# Mutating a minibinder against a Moraxella lacunata periplasmic protein

Target, a periplasmic protein from Moraxella lacunata: MKALIIIAFFMLLPNTSFAYENPDQKATCYLFKNNKLQKKSACLMQTGGGAGGMYAILTFNNKKYHFETETMTGNYEITYYPNNNLNKPTSVAPYYRDQKTLKILTQKESESRENLLACRKTKDSTLDFCYRSY

Starting binder: MFIFDIIIEILKILVKKDPKEFLEVYQEANELIKILEEKYAKEPDGKEKIKELQEYQRQIDQLFMEGMMRNPFKIFKQ

All structures and binding effects here are computed, not measured.

## Q to F at position 57, F to Y at position 73

The binder's Q57 rests against target Y20, G50 and A51 and hydrogen bonds to the A51 backbone, while F73 grazes target Q107. The pair is predicted to be strongly deleterious. No reliable pose emerges, so the starting binder remains the incumbent. A rigid ring may fit poorly against the target's backbone at 57, but neither mutation is isolated.

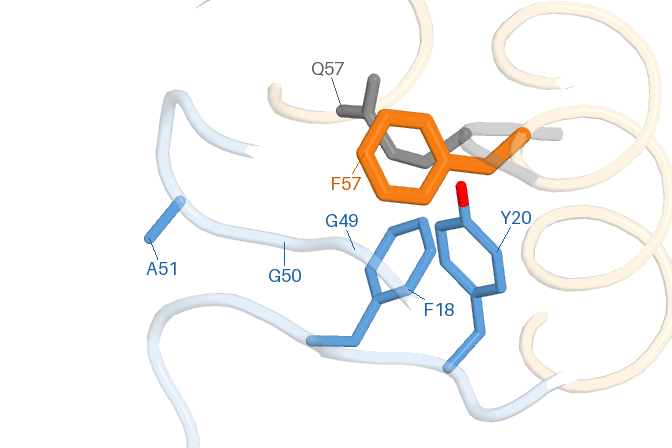
Q to F at position 57 near target Y20, G50 and A51, with the old side chain gray, the new one orange and target residues blue. The close-ups each come from a single predicted structure, whose polar contacts are dashed; some don't hold up in repeat predictions, and the text doesn't count them.

## Y to L at position 26, F to E at position 73

The binder's Y26 lies against target T71, and F73 just reaches target Q107. Replacing both is predicted to be highly deleterious. The complex cannot be placed with confidence, leaving no contacts to show which lost ring matters more.

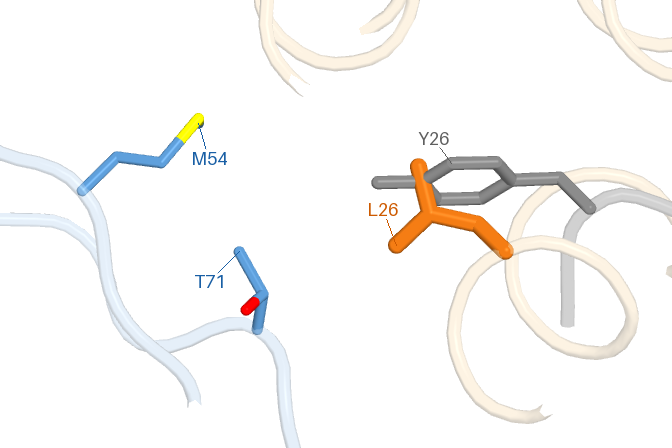
Y to L at position 26, with target M54 and T71.

## N to Q at position 30, M to E at position 68

Binder N30 contacts target M72, while M68 only brushes target Y96 and R120. This design is predicted to be beneficial and becomes the incumbent. The longer Q30 hydrogen bonds to target T71 and to the backbones of G52 and T71. E68 packs against and hydrogen bonds to target Y96, and forms a salt bridge with R120. Either set of polar contacts could explain the gain.

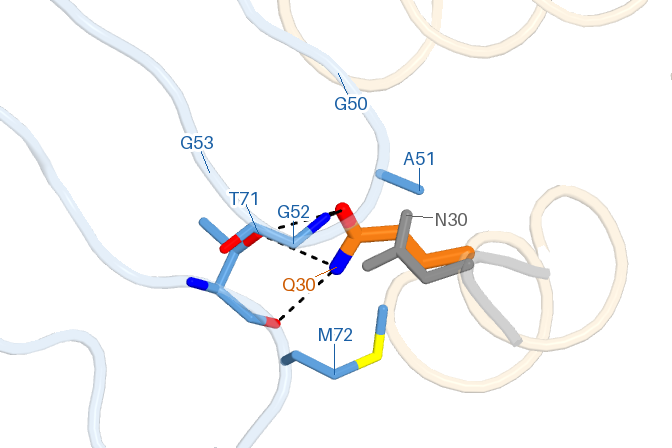
N to Q at position 30, with target G52, T71 and M72.

## E to Q at position 68, K to Q at position 74

The binder's E68 engages target Y96 and R120, and K74 leans on target E111. Together the mutations are predicted to be neutral, so the incumbent stands. Q68 loses the salt bridge but has a backbone hydrogen bond to target Y96, while Q74 contacts Q107. The salt bridge may be dispensable, unless the second mutation compensates.

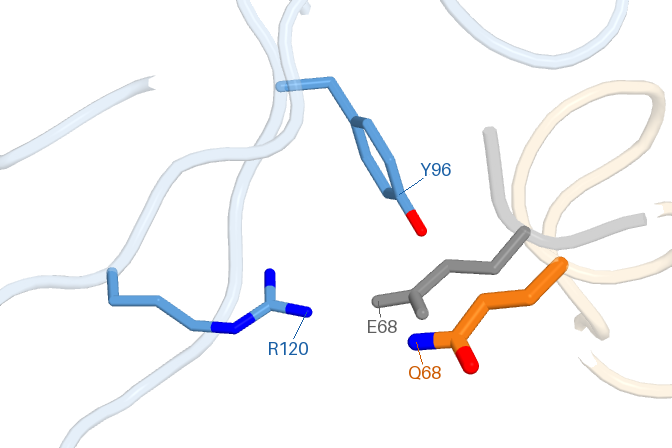
E to Q at position 68, with target Y96 and R120.

## Q to E at position 57, F to S at position 76

Binder Q57 sits against target Y20, G50 and A51, and binder F76 against target Y76 and P94. The predicted effect is deleterious. E57 still touches target Y20 and bonds to the A51 backbone, but S76 has no stable partner, and binder Q30 loses its hydrogen bonds. Serine plausibly leaves a hydrophobic patch uncovered, though the new charge may also cost something.

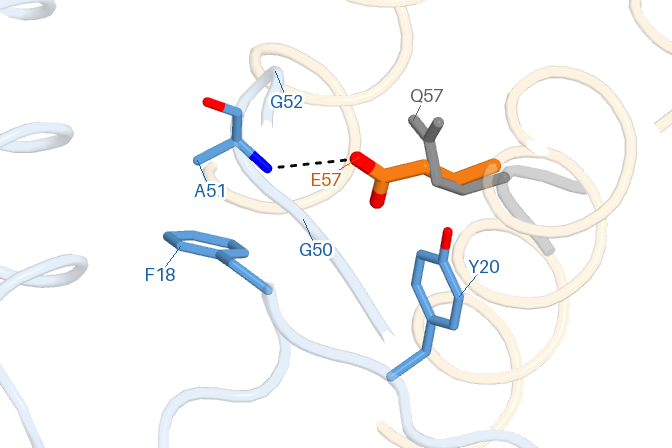
Q to E at position 57, with target Y20, G50 and A51.

## E to K at positions 31 and 38

On the binder's second helix, E31 hardly reaches target M72, and E38 has no lasting target contact. Reversing both charges is predicted to be beneficial, and both lysines enter the incumbent. Neither touches the target steadily. Instead, binder Q27, K34 and Q54 gain hydrogen bonds to the backbones of target T71, G50 and Y20, respectively, while Q30 loses its bond to G52. The effect seems indirect, perhaps electrostatic.

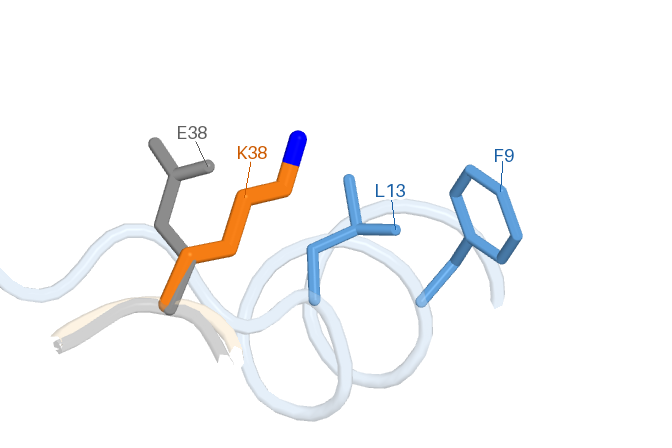
E to K at position 38, with target F9 and L13.

## R to A at position 58, M to L at position 69

The binder's R58 lies along target Y20 and N22, and M69 meets target L116. This combination is predicted to be deleterious. A58 keeps only target Y20, L69 shifts to A118, and the new bonds from binder K34 and Q54 disappear. Shorter side chains may fill these sites less well, though their effects cannot be separated.

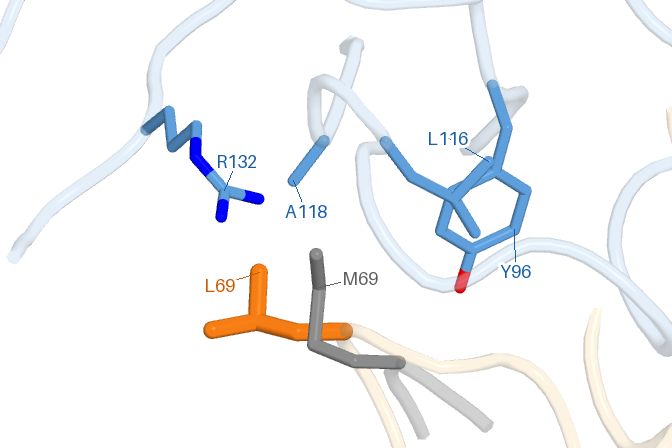
M to L at position 69, with target L116 and A118.

## I to L at position 50

Binder I50 packs against target F18. Moving its branch point is predicted to be deleterious. L50 makes only glancing contact with F18, which loses binder A41 and meets I33, Q54 and Q57 in new ways. Since the two side chains are similarly hydrophobic, shape is the likely issue.

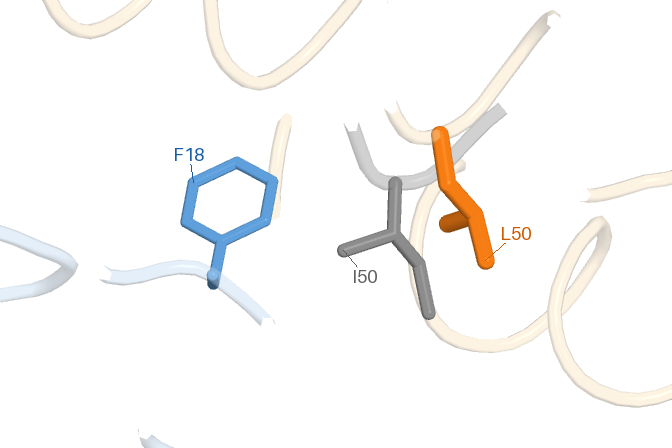
I to L at position 50, with target F18.

## D to N at position 61, F to H at position 73

The binder's D61 hydrogen bonds to target Y20 and packs against Y20 and M54. In the incumbent, F73 touches target Y96, T106 and Q107. The double mutation is predicted to be strongly deleterious. N61 preserves the aspartate's contacts, but H73 retains only target Q107, and binder L23 and Q27 lose their contacts with target Y76. The missing charge, the reduced packing or both could be responsible.

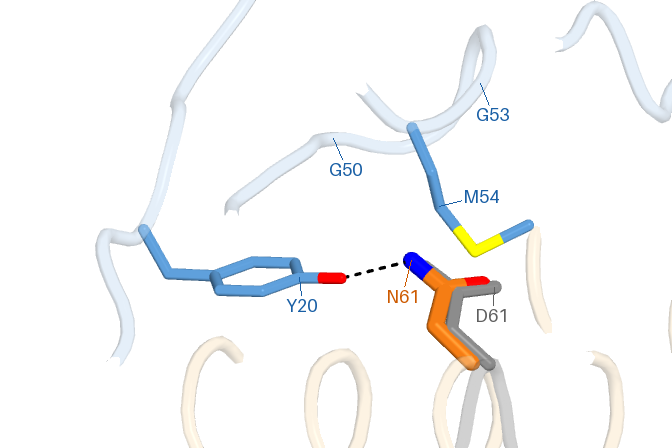
D to N at position 61, with target Y20 and M54.

## D to E at position 61

This mutation keeps the charge of binder D61, beside target Y20 and M54, and adds one methylene. It is predicted to be severely deleterious, with no dependable pose. Charge alone apparently does not suffice, and the site may need a short acid precisely placed.

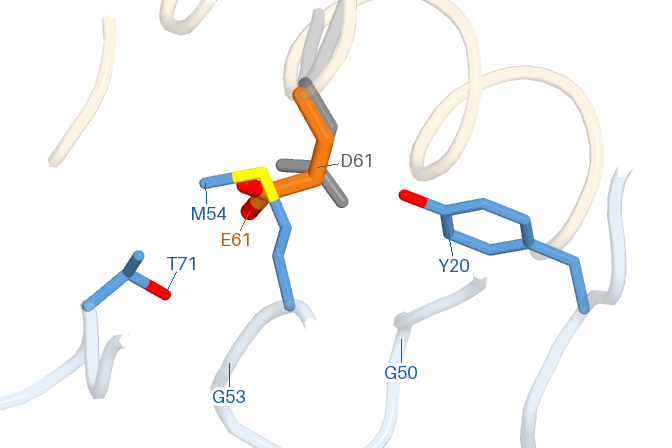
D to E at position 61, overlaid on the earlier pose, with target Y20 and M54.

## D to V at position 61, F to L at position 76

Binder D61 bonds to target Y20, while binder F76 covers target Y76, I78 and P94. Making both aliphatic is predicted to be very deleterious, and the pose is again uncertain. Valine cannot make the side-chain hydrogen bond and leucine offers less surface, so either could contribute.

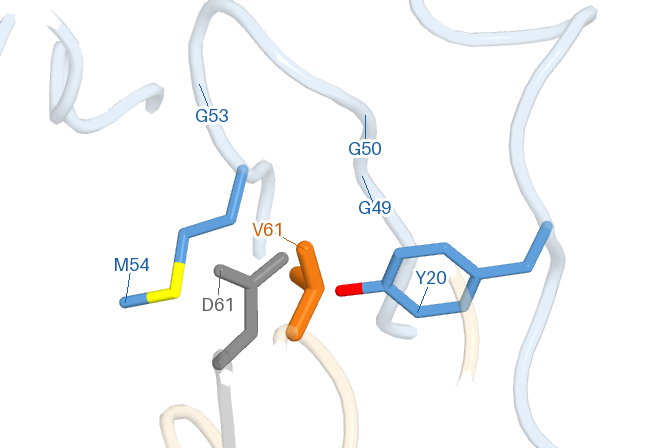
D to V at position 61, with target Y20 and M54.

## K to H at position 77

The binder's K77 skims target Q107. Histidine here is predicted to be neutral and is not carried forward. It packs against target Y96 and Q107, but binder F73 loses T106 and Q107, so the changes may cancel.

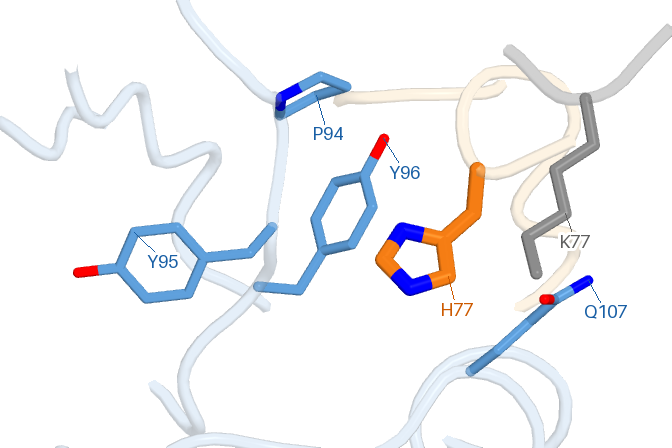
K to H at position 77, with the old binder overlaid on the new pose, near target Y96 and Q107.

## Q to W at position 54, E to P at position 68

Binder Q54 contacts target F18 and A19 and bonds to the Y20 and G50 backbones, while E68 engages target Y96 and R120. The design is predicted to be deleterious. The pose shifts, W54 touches only target A19, and P68 has no consistent contact. Tryptophan probably cannot reproduce the amide's bonding, and proline may distort the binder's third helix.

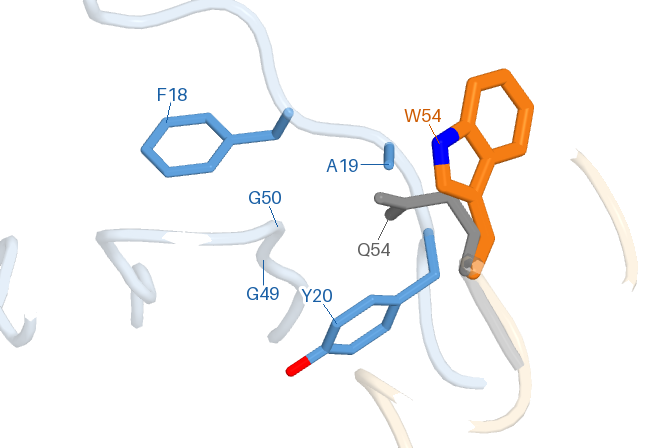
Q to W at position 54, with target F18, A19, Y20 and G50.

## Q to L at position 78

The binder's C-terminal Q78 lightly touches target G74 and N75. Leucine is predicted to be beneficial and joins the incumbent. It settles against target P94 and Y96, whose rings likely suit a nonpolar partner, although binder P72 loses target S110.

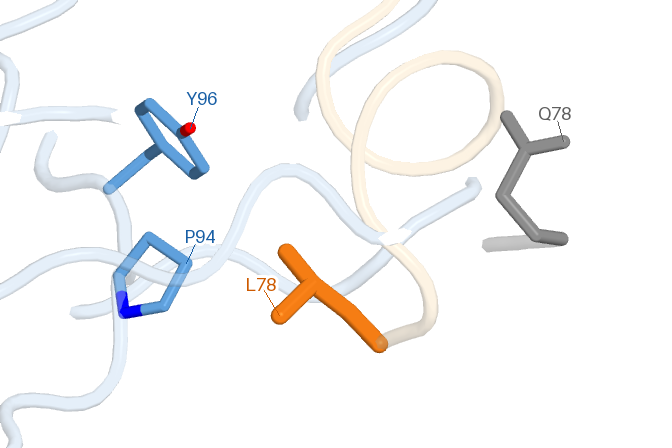
Q to L at position 78, with the old binder overlaid on the new pose, near target P94 and Y96.

## Q to L at position 27, M to Q at position 65

Binder Q27 hydrogen bonds to target Y76 and the T71 backbone, and M65 rests on target M54. Exchanging their polar and nonpolar characters is predicted to be strongly deleterious. L27 merely packs against target M72, Q65 finds no steady partner, and binder L78 loses target Y96. Both sites plausibly lose the chemistry that suits them.

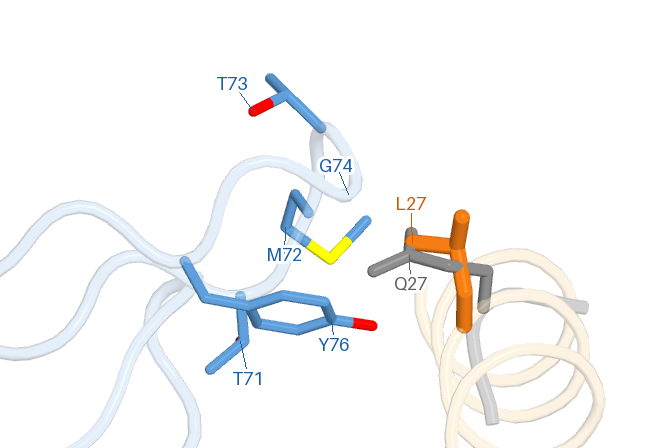
Q to L at position 27, with target T71, M72 and Y76.

## F to H at position 73

The binder's F73 now lies against target T106, Q107 and S110. On its own, histidine is predicted to be deleterious. It keeps target Q107 and hydrogen bonds to S110, but loses T106, while binder K34 and Q54 lose their bonds to the target backbone. Nonpolar packing seems preferable here. The drop is smaller than with N61 included, hinting that N61 had its own cost, although the incumbents differ.

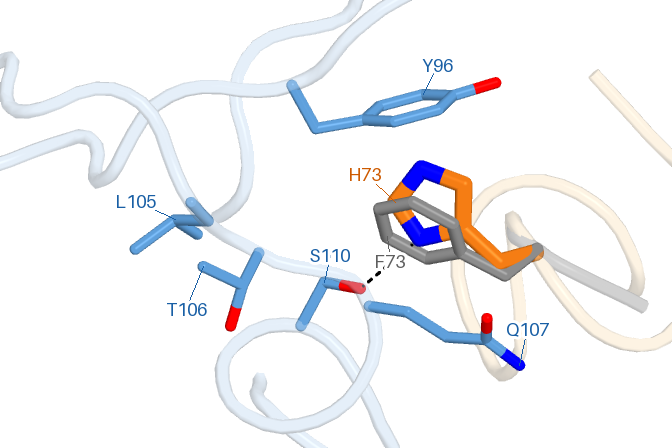
F to H at position 73, with target T106, Q107 and S110.

## What this target wants

The best design carries Q30, K31, K38, E68 and L78, and is predicted to bind far better than the start, with a confident pose.

Final binder: MFIFDIIIEILKILVKKDPKEFLEVYQEAQKLIKILEKKYAKEPDGKEKIKELQEYQRQIDQLFMEGEMRNPFKIFKL

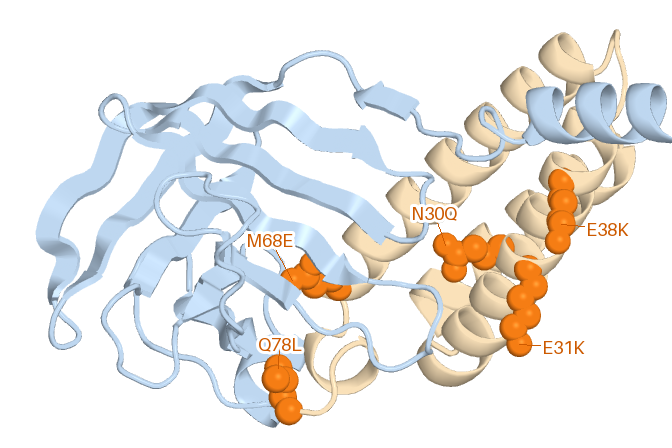
The final complex, with the target pale blue, the binder pale orange and mutated side chains as orange spheres.

The predictions favor a short acid at binder position 61, facing target Y20 and M54, and glutamines at 27, 30 and 54 that bond to the target's backbone. Hydrophobic packing comes from binder I50 on target F18, F64 and M65 on target M54, F73 near target T106, and F76 and L78 around target P94. Binder E68 suits target Y96 and R120, though its charge may be optional, and the lysines at 31 and 38 are favored as a pair.

The clearest things to avoid in the binder are lengthening D61, altering the branching of I50 and making F73 more polar. Keeping Y26, Q27, Q54, Q57, R58, M65, M69 and F76 also looks prudent, but that evidence comes only from paired mutations.